Mutating a nanobody against the copper chaperone PCu(A)C

The target is the bacterial copper chaperone PCu(A)C: MKKFLLLALLSASTLFASNIEVKDAYVRATPPGLPNSAAFMTIENKTDKNIALVKATSDVSKVVELHTHSMTDGVMKMYQVPKIDIPANGETALKPGGFHVMLIGLHKPLKEKENVTITLDFSNGENKTITIPVKTVMDGMMKKDMKKSMKKGMSCGTGKCGSN

The starting binder is a nanobody, numbered sequentially along its chain: EVQLVESGGGLVQPGGSLRLSCAASGFTFSSFDMSWVRQAPGKGLEWVSYIRSSDGKTNYADSVKGRFTISRDNSKNTLYLQMNSLRAEDTASYYCARINSIDGAGGVWGQGTLVTVSS

Predicted complex (target, then binder):
């Protein structure tokens, strides 16, 4: 009967599972709030072809860019890159001090217990929209330093206290 | 220790101009991306502009684009904001901010300088 054929066609749509997986994603909380933040994640490429992250967008900031770090004359600087390569059947980590998604010109502070939506575009035409948590993370420091630190020597508030 | 000291604020009439300065010390200024942020009386923080250390690329909030210019002089460790065609809604405390070099988030910022645009 014709209605049974229609039901069979609907079940075939489940074959379009994504070949790219985003893991362990978060955005840095920004106390006291502005002007910038960054997103970090691990991107797994389950295909047998090299791909790249080529663009990211989000409505939390005016500008979203792909960045990395480079050492020039003994000085570390952040640079915009046109892409972040993810090898075939491999993964690439976006971590503090390395590749990251830079959120320039935040419209408002990003606070713990909030989520941010980011859309990632890949060189193979796939895109992914992810909702990721806002976290407080010390400048690449171990999680153990955050859990019960009394006053550590590098604590910073608004104003003069520096970070790396 | 890291210090950022803003100056150049004051009272100005609508349509006027001011140049803000941010004197930096205690770090390698040329290595850091910088921003201007403002806070109008009784309002939240508003991002104004950004300048990248590596290539000097700039970005602006729509509310100031075409009127404000961010610049830096690495030989003087100073960040600038040239503000032209000032409007009453530009009345705010203006802060310079050093962007965190490891993760690009927030960072250190100064005590601010007050700009009042009033006839």

Every structure and binding effect described here is a computational prediction, and none is a laboratory measurement.

1. For this binder, arginine 98 to lysine is predicted to hinder binding. Arg98 sits in the nanobody's third binding loop, CDR3, and makes no steady contact with the target. Neither does the lysine. The binder's Trp109 picks up a contact with the target's Leu34, but that doesn't explain a decline. Since the mutation keeps the positive charge, one possibility is that arginine's broad, hydrogen-bonding tip helps hold CDR3 in shape. The starting design remains the current lead.

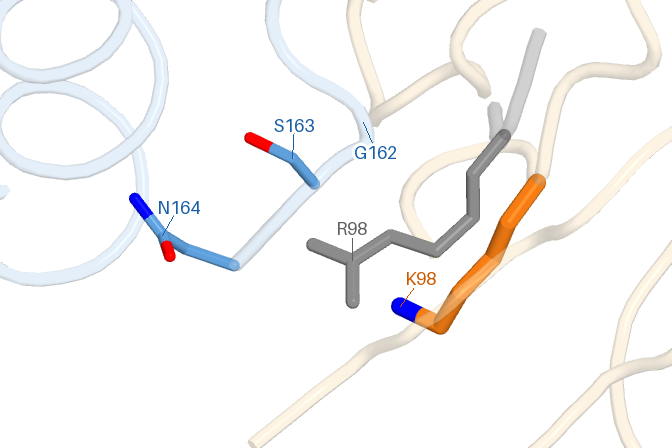
Arginine 98 to lysine near the target's Gly162, Ser163 and Asn164, with the old side chain in gray, the new one in orange and target residues in blue. Dashes in these pictures mark polar contacts in a single prediction; the text follows the consensus of the predictions, so the two can differ.

2. Arginine 98 to tyrosine, isoleucine 102 to asparagine and glycine 104 to threonine: a much worse binder, by prediction. All three are in CDR3. In the current lead, Ile102 rests against the target's Pro96 and forms a backbone-to-backbone hydrogen bond with its Gly97, while Gly104 only grazes the target's Asn36, Ser37 and Met102. The mutant cannot be placed on the target with confidence, so there are no new contacts to compare. A polar group against the proline or a stiffer loop could each do harm, but the mutations can't be judged separately, and none is kept.

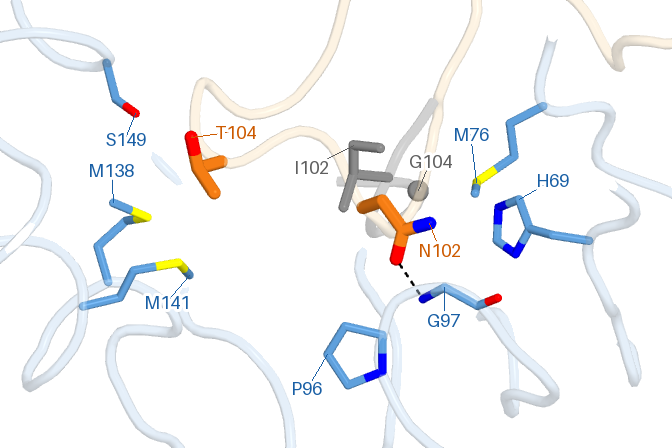
Isoleucine 102 to asparagine and glycine 104 to threonine, shown with target residues including His69, Pro96 and Gly97.

3. Next come serine 31 to alanine, aspartate 103 to tryptophan and glycine 107 to aspartate, together a large predicted improvement on the current lead. In CDR1, Ser31 only brushes the target's Val75, Met76 and Lys77, whereas Ala31 settles against Val75. In CDR3, Asp103 lies against the target's Arg28 and Phe40 and forms a salt bridge with the arginine. Trp103 gives up that bridge but still touches both residues, and it reaches Pro96 and Val137 as well. Position 107 has no steady contact before or after. The binder also shifts on the target, bringing its Ile102 against Gly97 and its Trp109 against Leu34. A broad aromatic ring plausibly suits the largely nonpolar patch around Phe40, and it can lie along an arginine too, though the gain can only be credited to the set. All three mutations are carried forward in the new lead.

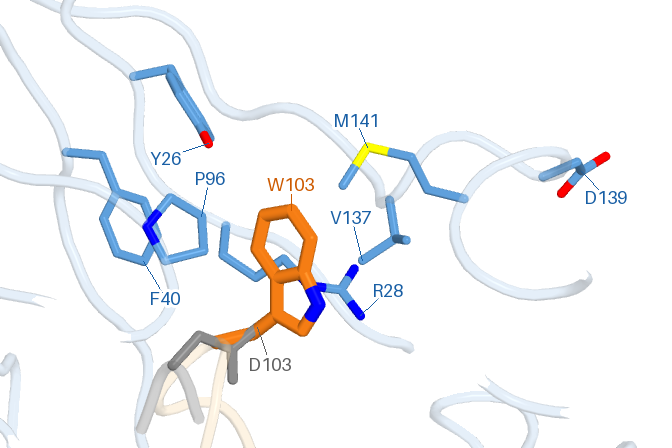
Aspartate 103 to tryptophan among target residues including Arg28, Phe40, Pro96 and Val137.

4. Let's talk about isoleucine 102 to valine. It is predicted to hurt binding to the target. In the current lead, this CDR3 isoleucine leans on both Pro96 and Gly97 in a target loop. Valine keeps the Pro96 contact and the backbone hydrogen bond to Gly97, but no longer sits snugly against the glycine. It is one carbon shorter, so the likely cost is a looser fit against that loop. Ile102 stays.

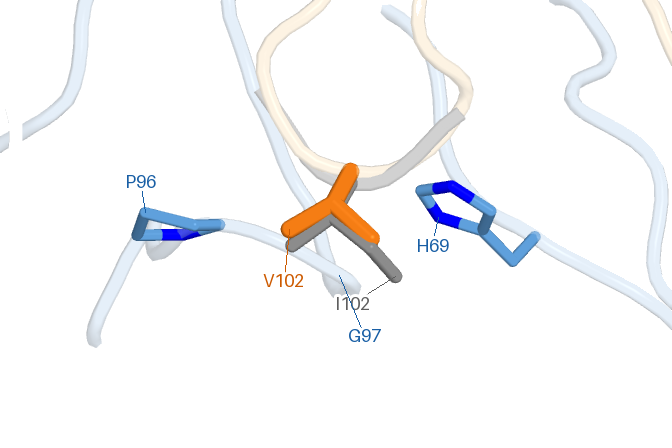
Isoleucine 102 to valine beside the target's His69, Pro96 and Gly97.

5. Against the target, the serine 101 to aspartate mutant is predicted to perform far worse than the current lead. Ser101, in CDR3, takes part in a backbone hydrogen bond with the target's His69. With aspartate there, no reliable binding arrangement emerges. A backbone bond could in principle survive a change of side chain, so the old contact alone doesn't explain this. The site may have little room for anything larger than serine, or little tolerance for a charge. The mutation is dropped.

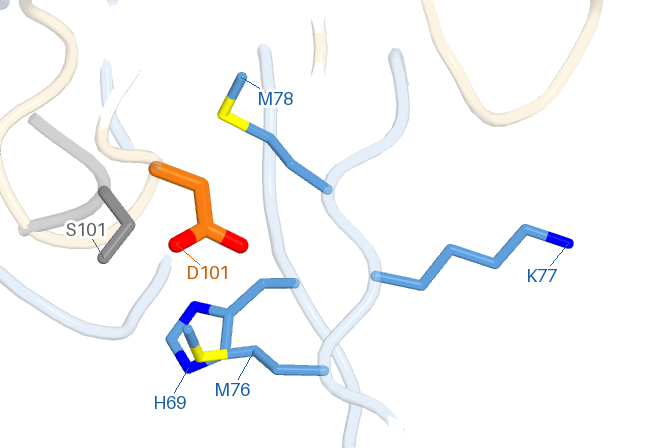
Serine 101 to aspartate with the target's His69, Met76, Lys77 and Met78.

6. For this binder, glycine 106 to isoleucine is expected to hinder binding severely. In the current lead, Gly106 of CDR3 makes a backbone hydrogen bond to the target's Thr30. The mutant's position on the target is uncertain. Glycine lets a backbone come close to its partner and bend in ways other residues resist, so a bulky, branched isoleucine probably either crowds the target or distorts the loop. The glycine is retained.

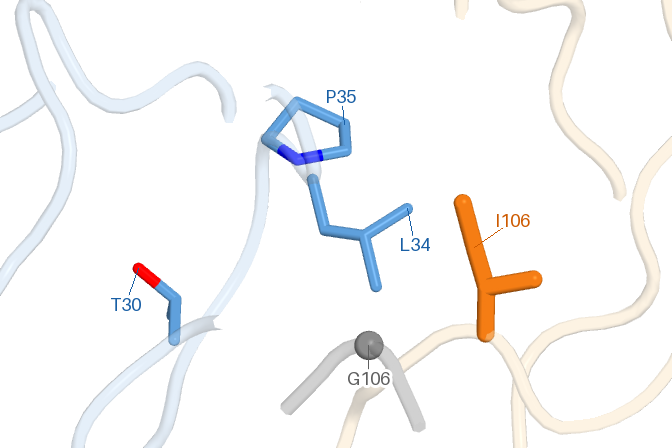
Glycine 106 to isoleucine next to the target's Thr30, Leu34 and Pro35.

7. Aspartate 33 to glutamate: a far worse binder in the prediction. Asp33, in CDR1, lies against Met78 on a target strand, and Glu33 does too. Elsewhere, the binder's framework residue Leu45 loses a contact that it makes with the target's Pro32 in the current lead. These small differences don't account for so large a drop. The charge is the same, which suggests that the extra length is unwelcome and may nudge the binder out of position. The lead keeps Asp33.

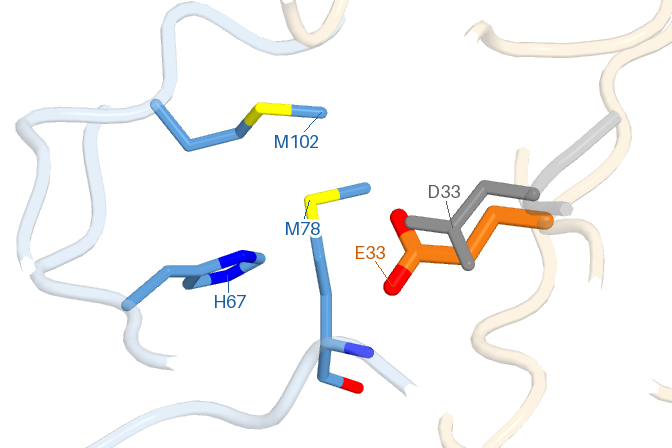
Aspartate 33 to glutamate near the target's His67, Met78 and Met102.

8. Arginine 98 to asparagine comes out as a large predicted regression from the current lead. Arg98 still has no steady contact with the target, yet replacing it leaves the complex without a dependable structure. Lysine, which is long and positive, also lowers predicted binding, and asparagine is short and neutral. Both results fit the idea that this arginine supports CDR3 from within the nanobody, although contacts with the target can't confirm that. Arg98 stays in place.

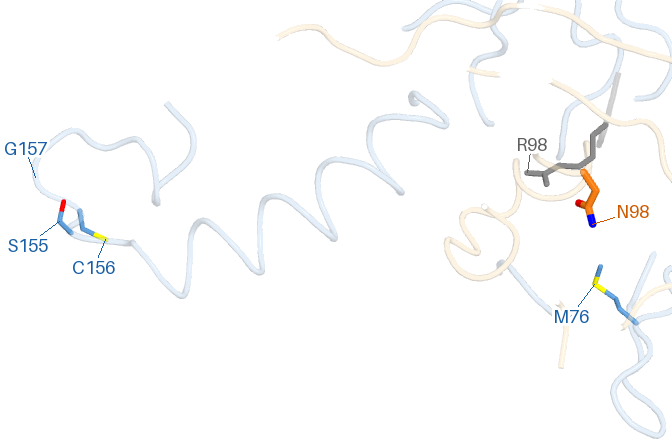
Arginine 98 to asparagine, drawn with the target's Met76, Ser155, Cys156 and Gly157.

9. Let's talk about serine 30 to aspartate, serine 35 to glycine and arginine 98 to threonine. Together they are predicted to hurt binding badly. In the current lead's CDR1, Ser30 has only a glancing contact with the target's Lys77, while Ser35 sits against the target's Pro35. The mutant finds no convincing way to sit on the target. Glycine removes the side chain that meets the proline, and threonine replaces an arginine that has already proved sensitive. Either could be responsible, and the effect of Asp30 is unknown. The current lead stands.

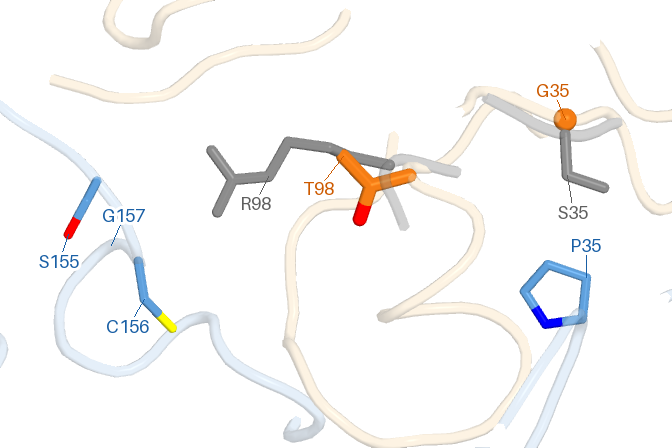
Serine 35 to glycine and arginine 98 to threonine, overlaid on the earlier design's pose, with the target's Pro35, Ser155, Cys156 and Gly157.

10. Against the target, the mutant combining phenylalanine 27 to tyrosine, tyrosine 50 to valine and aspartate 107 to asparagine is modelled as far worse than the current lead. The binder's Phe27 in CDR1 and Asp107 in CDR3 have no steady contact with the target, but Tyr50 in CDR2 presses against the target's Ile104. No trustworthy complex is obtained for the mutant. Trading the ring for a short valine could leave a gap beside that isoleucine. Still, position 98 shows that residues without target contacts can matter, so the other two mutations can't be cleared. All three are discarded.

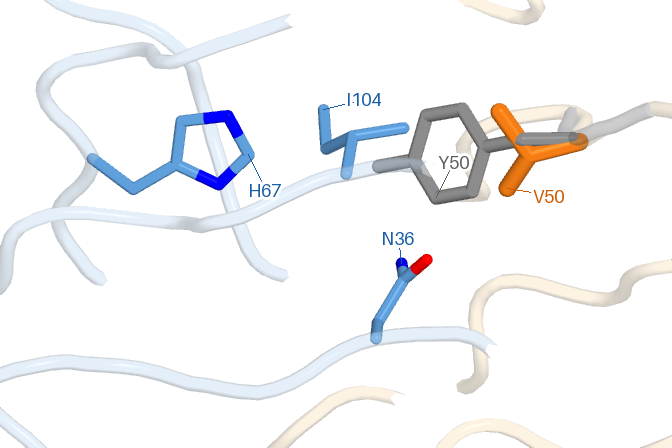
Tyrosine 50 to valine, overlaid on the earlier design's pose, with the target's Asn36, His67 and Ile104.

11. For this binder, serine 54 to valine, serine 101 to leucine and tryptophan 103 to isoleucine are jointly predicted to weaken binding a great deal. Ser54, in CDR2, nestles against the target's Lys77 and Tyr79 and hydrogen bonds to the backbone of Met78. Ser101 has its backbone bond to His69, and Trp103 covers the patch around Phe40. How the mutant would bind is unresolved. Valine has no hydroxyl to offer, leucine adds bulk at 101, and isoleucine has much less reach than tryptophan, so there are several plausible causes. The lead is unchanged.

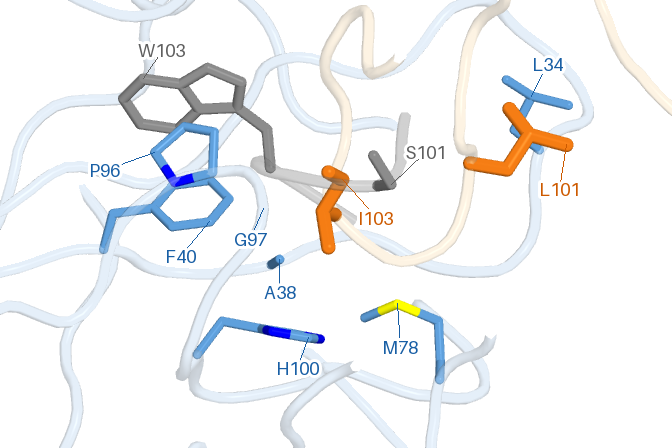
Tryptophan 103 to isoleucine and serine 101 to leucine, with target residues including Phe40, Met78, Pro96 and Gly97.

12. Aspartate 33 to tyrosine, asparagine 59 to isoleucine and asparagine 100 to valine: a much poorer predicted binder. In the current lead, Asp33 lies against the target's Met78, Asn100 in CDR3 just skims the same methionine, and Asn59 in CDR2 touches the target's Val63. More hydrophobic side chains might seem a good match for such partners, but the mutant cannot be positioned reliably. If even glutamate is too long at 33, tyrosine may well be too large, though this mutant doesn't isolate it. None of the three is adopted.

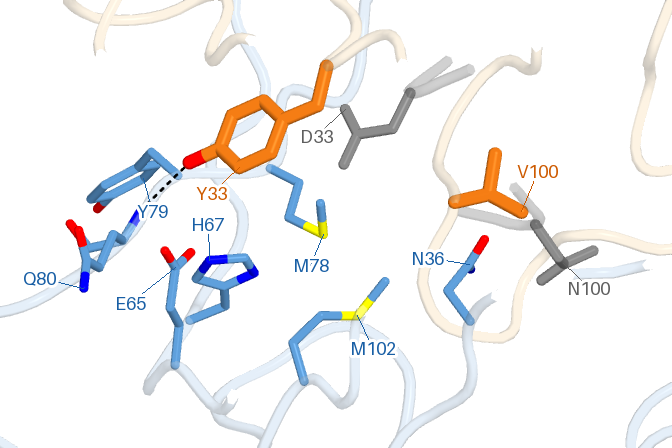
Aspartate 33 to tyrosine and asparagine 100 to valine, with target residues including His67, Met78, Gln80 and Met102.

13. Tryptophan 103 to proline is, by computation, a steep regression from the current lead. Trp103 spans Arg28 and Phe40 on the target's strands and Pro96 and Val137 in its loops. With proline, no well-defined complex is predicted. Proline is too small to cover that surface, and it also restricts the backbone and removes its hydrogen-bond donor. The result shows that the position is sensitive, but it doesn't separate the loss of the ring from a bent CDR3. Trp103 is kept.

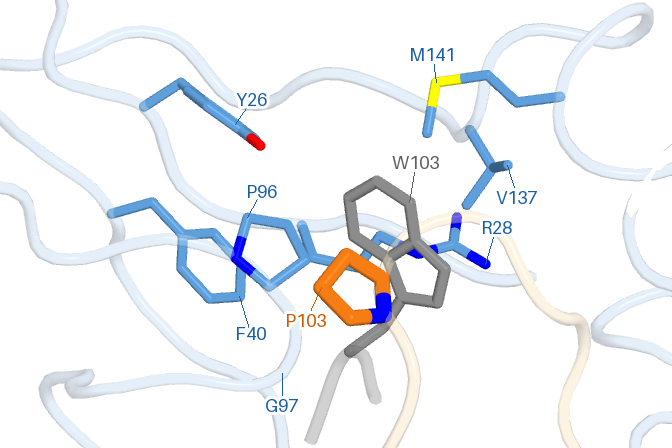
Tryptophan 103 to proline, overlaid on the earlier design's pose, with target residues including Arg28, Phe40, Pro96 and Val137.

14. Let's talk about serine 53 to aspartate, serine 54 to asparagine and serine 101 to aspartate. The combination is expected to hurt binding greatly. In CDR2, Ser53 makes only slight contact with the target's Lys77, and Ser54 holds the stretch from Lys77 to Tyr79. An aspartate at 53 could in principle pair with that lysine, but the mutant yields no credible arrangement in which to check. Asp101 has the same effect on its own, so we learn only that the CDR2 mutations don't rescue it. The current lead carries on.

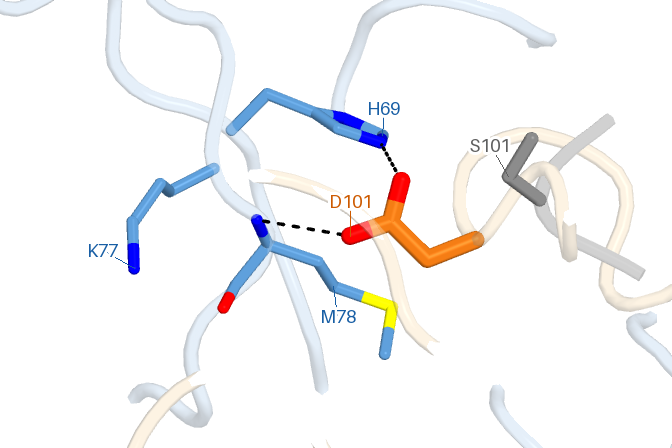
Serine 101 to aspartate alongside the target's His69, Lys77 and Met78.

15. Against the target, the alanine 105 to asparagine mutant is predicted to perform better than the current lead. Ala105, in CDR3, touches the target's Ser37. Asn105 instead lies against Arg28, the same arginine that Trp103 meets. The binder's Trp109 gains a contact with the target's Pro35, while its Leu45 loses the one with Pro32. A longer, polar but uncharged side chain seems a reasonable neighbour for arginine, although no hydrogen bond between them appears, and the small adjustments elsewhere may contribute. The mutation is carried forward.

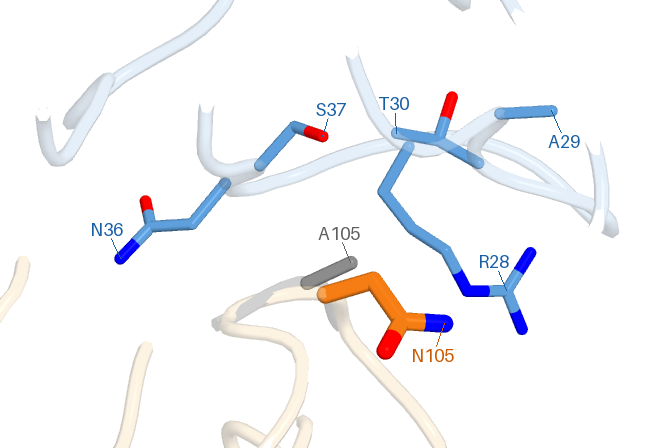
Alanine 105 to asparagine with the target's Arg28, Ala29, Thr30, Asn36 and Ser37.

The best design overall is mutant 15, which carries serine 31 to alanine, aspartate 103 to tryptophan, alanine 105 to asparagine and glycine 107 to aspartate. It is predicted to bind far better than the starting nanobody, and its interface is modelled with confidence.

Its sequence is: EVQLVESGGGLVQPGGSLRLSCAASGFTFSAFDMSWVRQAPGKGLEWVSYIRSSDGKTNYADSVKGRFTISRDNSKNTLYLQMNSLRAEDTASYYCARINSIWGNGDVWGQGTLVTVSS

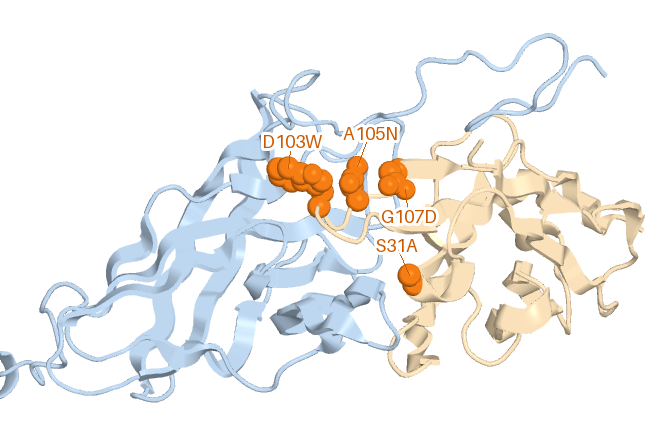
The final complex, with the target in pale blue, the binder in pale orange and the side chains that differ from the start as orange spheres.

So what does this target want from a binder? In CDR3, the predictions favor a large aromatic side chain at 103 to cover the target's Arg28, Phe40, Pro96 and Val137, bearing in mind that tryptophan arrived with two other mutations. They also favor isoleucine over valine at 102 against Pro96, and asparagine over alanine at 105 beside Arg28. Serine at 101, glycine at 106 and arginine at 98 all fare better than the replacements tried. In CDR1, the short aspartate at 33 is preferred against Met78, and the best design sets a small, nonpolar alanine at 31 against Val75.

The rest of the modelled interface rests on residues never mutated alone. The binder's Val37, Leu45, Trp47, Ala97, Ile99 and Trp109 form a hydrophobic cradle, along with Ser35, for the target's loop from Pro32 to Pro35. The binder's Tyr50 covers Ile104, and its Ser54 hydrogen bonds to the backbone of Met78. Charges are matched too, with the binder's Arg52 and Lys57 pairing with the target's Glu65, and its Asp62 with Lys62.

The predictions argue against larger side chains at 33, 101 and 106, against trimming Ile102, and against proline at 103. They also warn against treating Arg98 as free to change simply because it makes no steady contact with the target.